# Design review: a minibinder for probable prefoldin subunit 6

The target is probable prefoldin subunit 6.

Target sequence: MVEEIQNKIQLEVDKYKAVQKDYHKALTQRQQLDGQLNENTAVKQELDLLQANAEVFKLIGPVLVKQDVEDAKQNVAKRMDYIRSELKRIDDMITSLDKKQDTHRETISKLQQQFQQIQPKN

Starting binder: MSRVRIFRKNSRRGYKIEVKKDRELLDELIAFLQVLAEKFKLEILVIENPDEESGVPFKIRLYLDEDSSEEEIEEFREKLEKIKEVVEELQ

The two are predicted to dock like this:
Amino acid sequence: MVEEIQNKIQLEVDKYKAVQKDYHKALTQRQQLDGQLNENTAVKQELDLLQANAEVFKLIGPVLVKQDVEDAKQNVAKRMDYIRSELKRIDDMITSLDKKQDTHRETISKLQQQFQQIQPKN
Amino acid sequence: MSRVRIFRKNSRRGYKIEVKKDRELLDELIAFLQVLAEKFKLEILVIENPDEESGVPFKIRLYLDEDSSEEEIEEFREKLEKIKEVVEELQ
């Protein structure tokens, strides 16, 4: 009886810690994606300001390959759109993980209350 | 006045390198970066804008791949700073 409640508490605490770990991992991934978006935005802004005689080269293997400036702009824009879609996905995941943490926290609280009710007051 | 300036972006994976108008310096820097690209997964973009008003016609954008570990991120930073020192000494 007392041992069963203690085991349930420990199991639920382990589940809570697992969700908490995933939540923090998702927050880290979001920060990385946001940083990527900011950097691609800065690159796009620089490309948009280039004068007509500017040249852009991409390093492919050992070789610098001249890039059409409009193609370079388009590639960066496409990458930004991909990152935005990934940010939406991770935000949805963070919301879901936050709700799971709340649920586990509530279950632990209820089990702790039950445990206190069966303990002697000595 | 430094002829090679490195700006590390907030992500700690992105860099902007500004190079004064000196083709030989730019070419040496690119050669070292090509060697780094063999060890690290780097996206490298070189921008030449000869009419740029700020007097910095050469810019290099670097991005270290998302799969890199925290240890690789710091190792890359250290190697990049060392390359700057070496290239500036080769004048």

Nothing here comes from an assay: every structure and every effect on binding is a model's prediction.

## Contacts along the target's helices and strands

The first mutant is Lys16Ala, on the binder's second strand, where the lysine grazes target Glu46. With this substitution, predicted binding goes down, and the starting design remains the incumbent. The model cannot place the mutant reliably. A positive charge near that glutamate may matter more than so light a contact suggests.

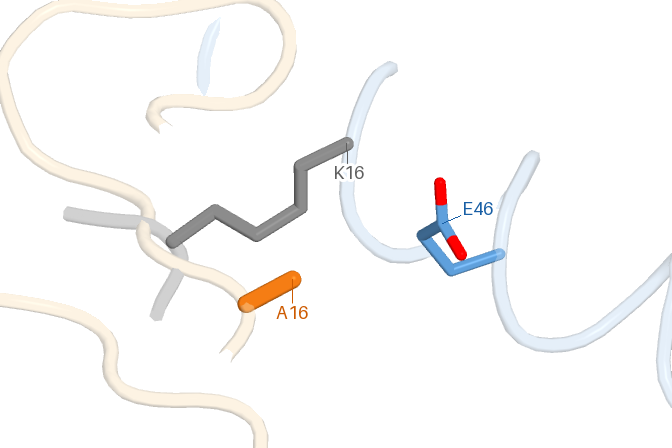
Lys16Ala beside target Glu46, with the old side chain gray, the new one orange and the target's residues blue. Dashes in these pictures mark polar contacts in a single prediction; a bond that most other predictions lack is treated as absent in the text.

Glu52Ile/Tyr63Gly replaces a loop glutamate that brushes target Gln51 and a fourth-strand tyrosine lying against target Gln36 and Glu39. The pair weakens modelled binding and yields no dependable complex. Glycine removes the ring and may loosen the strand, though either substitution could be responsible.

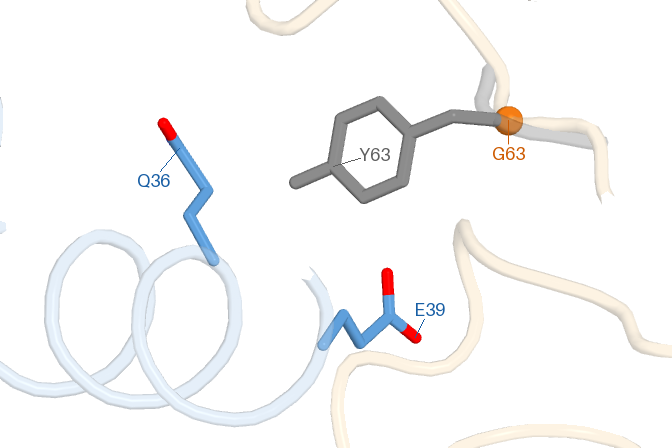
Tyr63Gly laid onto the earlier design's pose, with target Gln36 and Glu39.

Glu48Asp shortens a third-strand residue that pairs its backbone with target Glu55 and rests on target Phe57. Applied to the incumbent, it is predicted to favor binding and is carried forward. The aspartate keeps the backbone hydrogen bond but leaves Phe57 and sits near the like charge of Glu55, so its own contacts do not explain the gain. The benefit may lie elsewhere: binder Ser11, Gln34 and Ile47 gain packing against target Glu39, Pro62 and Val56, respectively, although binder Tyr63 loses its packing on target Gln36.

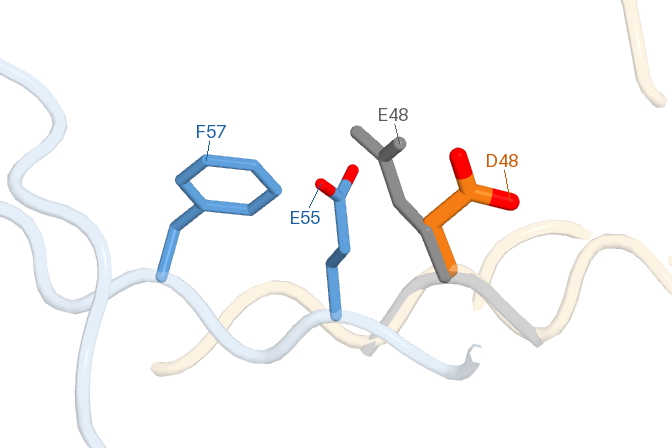
Glu48Asp with target Glu55 and Phe57.

Val46Ala/Tyr63Gly trims a third-strand valine whose backbone pairs with target Phe57, along with the tyrosine, which in this incumbent leans on target Arg79. The prediction is that binding is greatly impaired, with no convincing placement on the target. Alanine and glycine both suit strands less well than the residues they replace, so a less stable sheet is plausible.

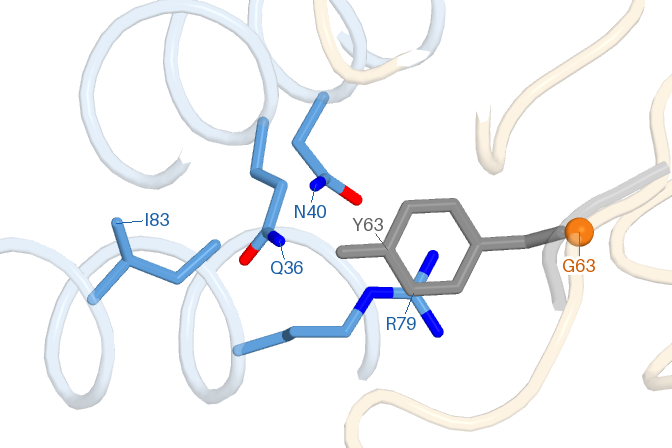
Tyr63Gly overlaid on the earlier design's pose, with target Gln36, Asn40, Arg79 and Ile83.

## The binder's loops and the target's helical face

Arg12Gln neutralizes a loop residue at the edge of contact with target Gln32. If it is applied, binding is expected to fall. The glutamine finds no lasting partner. Binder Ser11 trades packing for a hydrogen bond with target Glu39, binder Tyr63 bonds to target Gln36, and binder Val46 meets target Leu64, while binder Ile47 loses target Val56. These mixed shifts offer no clear explanation.

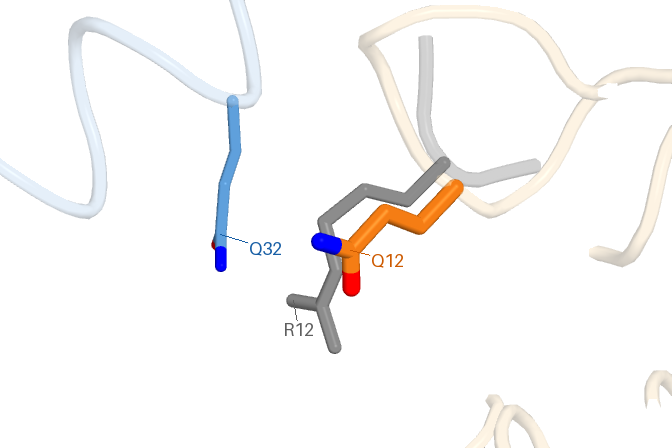
Arg12Gln with target Gln32.

Arg13Lys/Arg61Phe/Glu70Lys alters a loop, the fourth strand and the second helix. Binder Arg13 rests on target Gln36, and binder Glu70 skims target Gln32. Binder Arg61 forms salt bridges with target Glu39 and Glu46 and covers target Val43. Together the substitutions sharply weaken computed binding, and no reliable complex emerges. Lost charge pairing may contribute, but the result cannot be assigned to any one position.

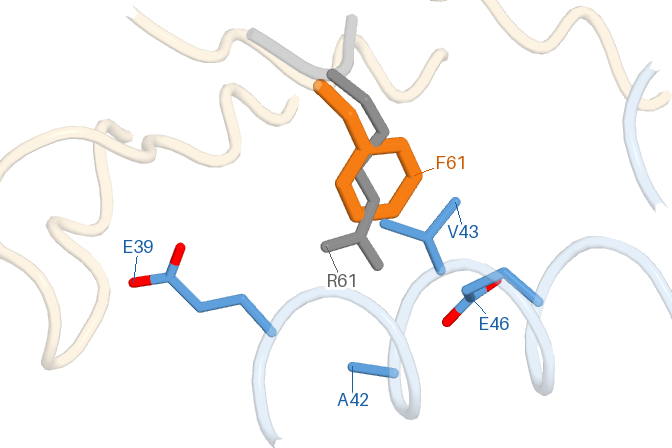
Arg61Phe with target Glu39, Ala42, Val43 and Glu46.

Met1Gly removes the binder's N-terminal side chain, which has no consistent contact with the target. Applied to the incumbent, it strongly disfavors predicted binding. The mutant's position becomes uncertain, an effect the contacts do not explain.

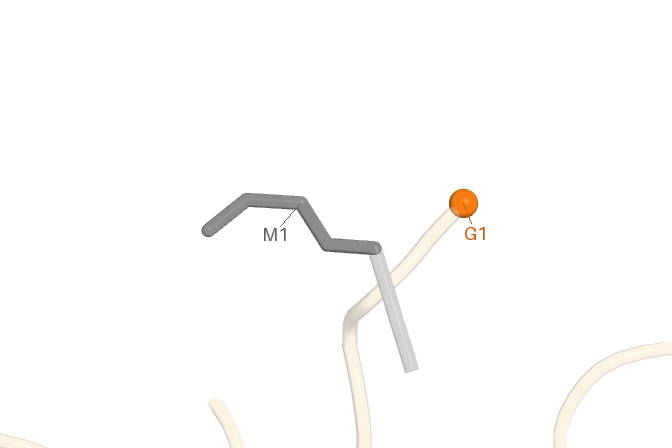
Met1Gly, with no target residue near enough to draw.

## The paired strands and their flanks

Ser11His/Gln34Met changes a loop serine touching target Glu39 and a first-helix glutamine that lies against target Leu59 and Pro62, hydrogen bonding to the proline's backbone. Modelled binding is severely impaired, and no trustworthy arrangement is found. Methionine cannot supply that hydrogen bond and histidine may crowd the serine's site; either could matter.

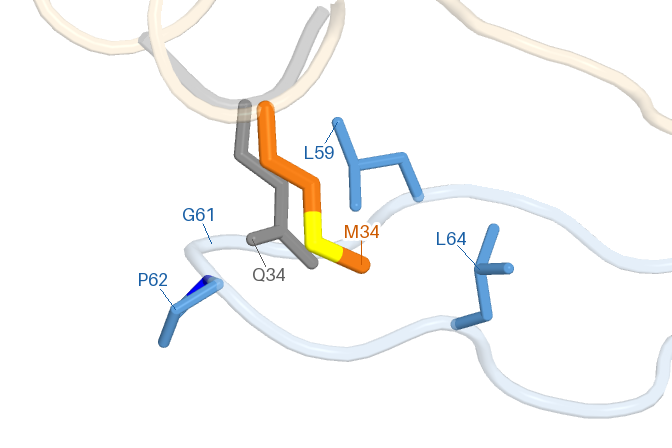
Gln34Met with target Leu59, Gly61, Pro62 and Leu64.

Ile47Leu moves the branch point of a third-strand side chain nestled against target Leu50 and Val56. With this change alone, predicted binding drops steeply, and the model settles on no clear complex. Since the residue remains hydrophobic, the likely issue is how its shape fits among this incumbent's neighboring side chains.

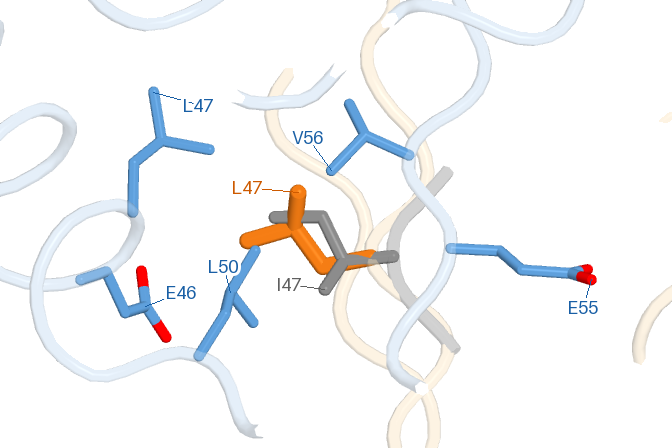
Ile47Leu with target Glu46, Leu47, Leu50, Glu55 and Val56.

Ile44Met/Asn49Asp/Glu52Ala spans the third strand and the following loop. Binder Ile44 meets target Leu59 through both backbone and side chain, binder Asn49 rests on target Gln51 and Ala54, and binder Glu52 has no stable partner here. The combination strengthens predicted binding and becomes the incumbent.

The methionine preserves the Leu59 contacts, and the alanine just reaches Gln51. The aspartate adds packing on target Leu50 and a hydrogen bond to the Gln51 backbone. Elsewhere, binder Val46 and Lys59 gain packing on target Leu64 and Glu46, respectively, while binder Ser11 and Gln34 lose packing. A better anchored loop could explain the gain, though no substitution is tested alone.

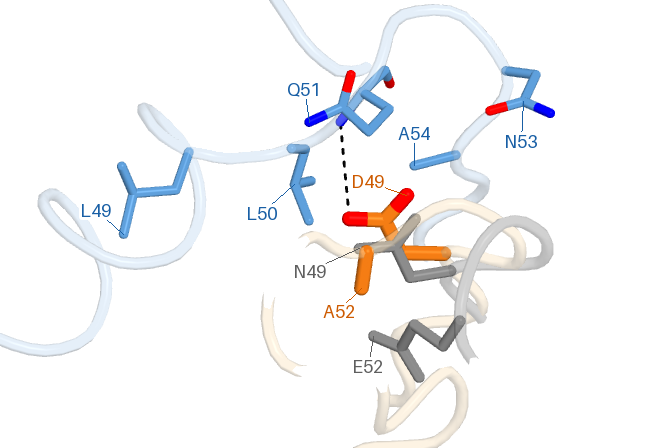
Asn49Asp/Glu52Ala with target Leu49, Leu50, Gln51, Asn53 and Ala54.

Tyr63Arg puts a positive side chain where the ring now lies on target Gln36 and Glu39. Applied to the incumbent, it is roughly neutral for computed binding and is not kept. The arginine only grazes Glu39, which gains a hydrogen bond from binder Ser11 but loses its salt bridge to binder Arg61. These changes may offset each other.

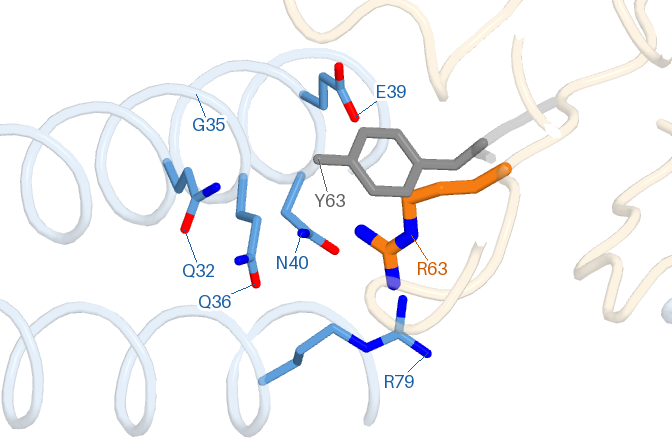
Tyr63Arg with target Gln32, Gly35, Gln36, Glu39, Asn40 and Arg79.

Glu43Tyr/Ala52Ser replaces the third-strand glutamate salt-bridged to target Arg79 and the loop alanine brushing target Gln51. It is expected to impair binding heavily. The binder sits differently, with the tyrosine against Arg79 and the serine lacking a steady partner. The salt bridge may help fix the binder's position, although the serine's effect is not separated out.

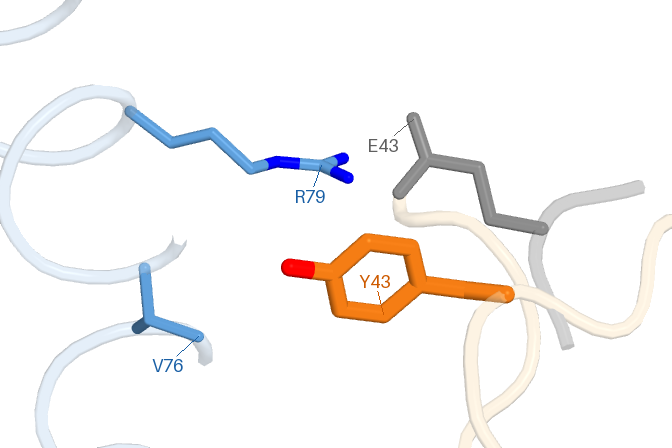
Glu43Tyr with target Val76 and Arg79.

Asp51Asn takes the charge off a loop residue that touches target Gln51 and hydrogen bonds to target Asn53. If it is applied, predicted binding stays about flat, so the incumbent stands. The asparagine keeps Gln51, while Asn53 loses both the hydrogen bond and its contact with binder Pro50. Those interactions appear to contribute little.

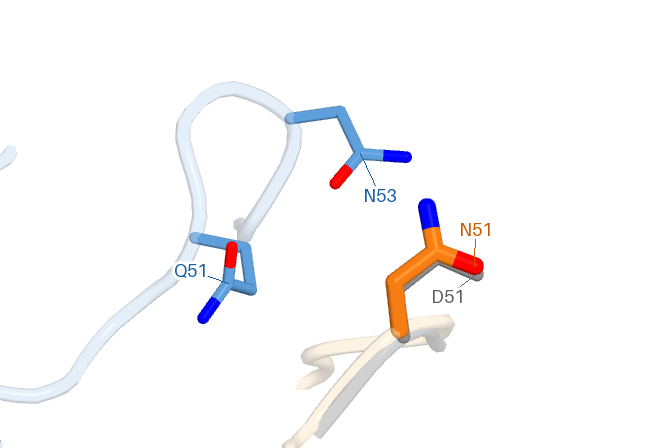
Asp51Asn with target Gln51 and Asn53.

## The binder's sheet against target Glu39 and Glu46

Ile47Leu/Arg61Phe combines substitutions seen earlier. In this incumbent, binder Ile47 rests on target Glu46, while binder Arg61 bridges to target Glu39 and Glu46 and covers target Val43. The pair strengthens modelled binding and is carried forward. The leucine spans target Glu46, Leu50 and Val56, and the phenylalanine lies over target Val43 and Glu46; binder Pro50 slips off target Asn53. Broader nonpolar packing seems to outweigh the lost salt bridges. Each substitution previously appears in a much poorer mutant, so their value probably depends on each other or on the surrounding sequence.

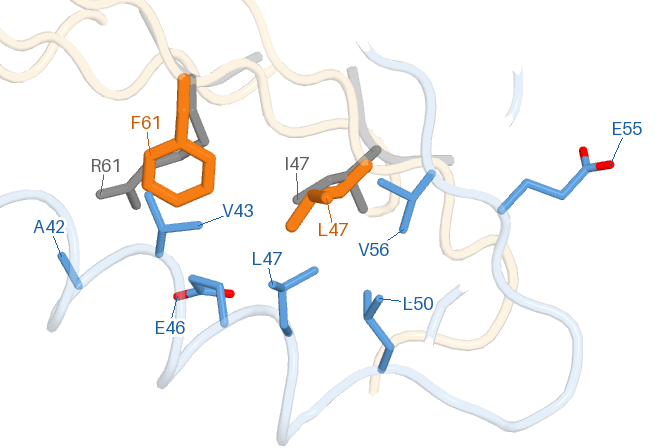
Ile47Leu/Arg61Phe with target Ala42, Val43, Glu46, Leu47, Leu50, Glu55 and Val56.

Met44Gln/Asp48Lys/Tyr63Asp changes the methionine paired with and resting on target Leu59, the aspartate backbone-bonded to target Glu55, and the tyrosine against target Glu39. Applied to the incumbent, it strongly disfavors predicted binding and leaves no credible complex. Lysine should ease the repulsion from Glu55, but a polar group beside Leu59 or an acid beside Glu39 may cost more.

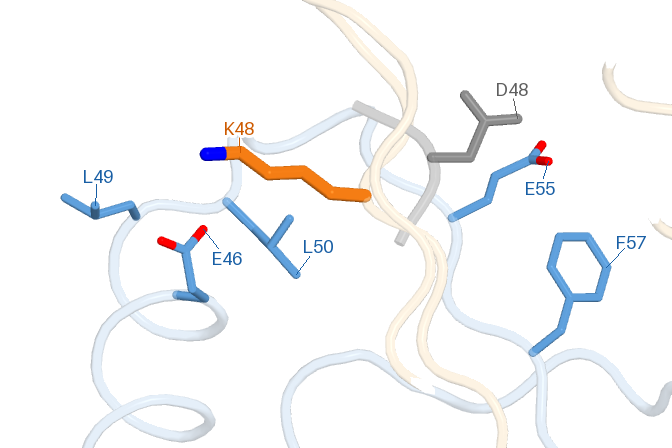
Asp48Lys with target Glu46, Leu49, Leu50, Glu55 and Phe57.

Lys9Arg/Glu66Val changes a loop lysine that skims target Glu39 and Ala42, and a loop glutamate that touches and hydrogen bonds to target Gln36. It makes little difference to predicted binding and is not retained. The arginine gains packing and a salt bridge with Glu39, while the valine makes a backbone hydrogen bond to Gln36. Binder Ser11, Arg13 and Gln34 also gain contacts, but binder Glu43 loses its bridge to target Arg79 and binder Leu45 leaves target Val56. Gains and losses plausibly cancel.

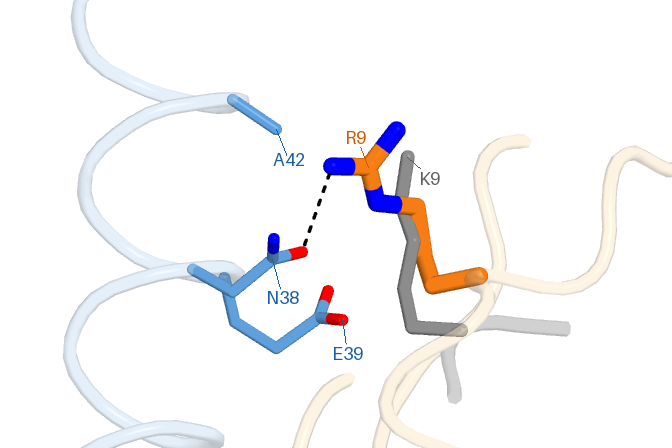
Lys9Arg with target Asn38, Glu39 and Ala42.

## The interface as a whole

The best design carries Ile44Met/Ile47Leu/Glu48Asp/Asn49Asp/Glu52Ala/Arg61Phe. It is predicted to bind far better than the starting design, with a confidently modelled interface.

Final binder: MSRVRIFRKNSRRGYKIEVKKDRELLDELIAFLQVLAEKFKLEMLVLDDPDAESGVPFKIFLYLDEDSSEEEIEEFREKLEKIKEVVEELQ

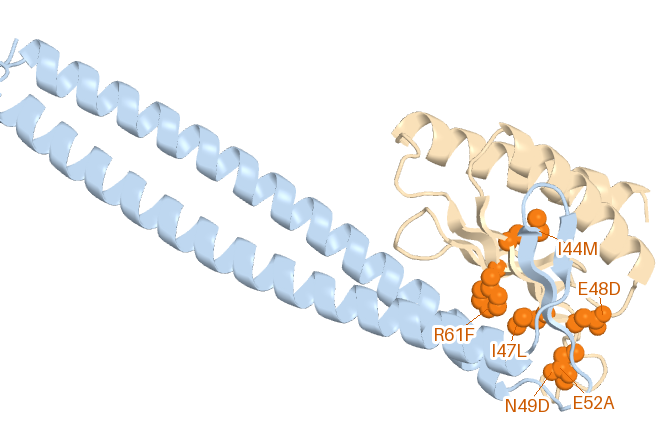
The final complex, with the target pale blue, the binder pale orange and side chains that differ from the start as orange spheres.

The predictions favor a binder strand whose positions 44, 46 and 48 pair through their backbones with target Leu59, Phe57 and Glu55. Nonpolar side chains surround this pairing: binder Met44 on target Leu59, binder Leu45 on target Val56 and Lys58, and binder Ile30 and Val46 on target Leu64. Binder Leu47 and Phe61, best introduced together, extend the packing across target Val43, Glu46 and Leu50. At binder position 48, aspartate is preferred to glutamate.

Around this core, the favored design keeps complementary charges, with binder Lys16 and Lys59 at target Glu46 and binder Glu43 at target Arg79. Polar side chains at binder positions 34 and 49 hydrogen bond to the backbones of target Pro62 and Gln51. Binder position 63 accepts tyrosine or arginine, and position 51 aspartate or asparagine.

The predictions argue against removing binder Lys16, Arg12 or Met1. They also disfavor combinations that shrink strand side chains, replace binder Gln34 or Glu43, or make the sheet more polar while placing an acid near target Glu39. Even a conservative substitution in this core needs to be modelled together with its neighbors.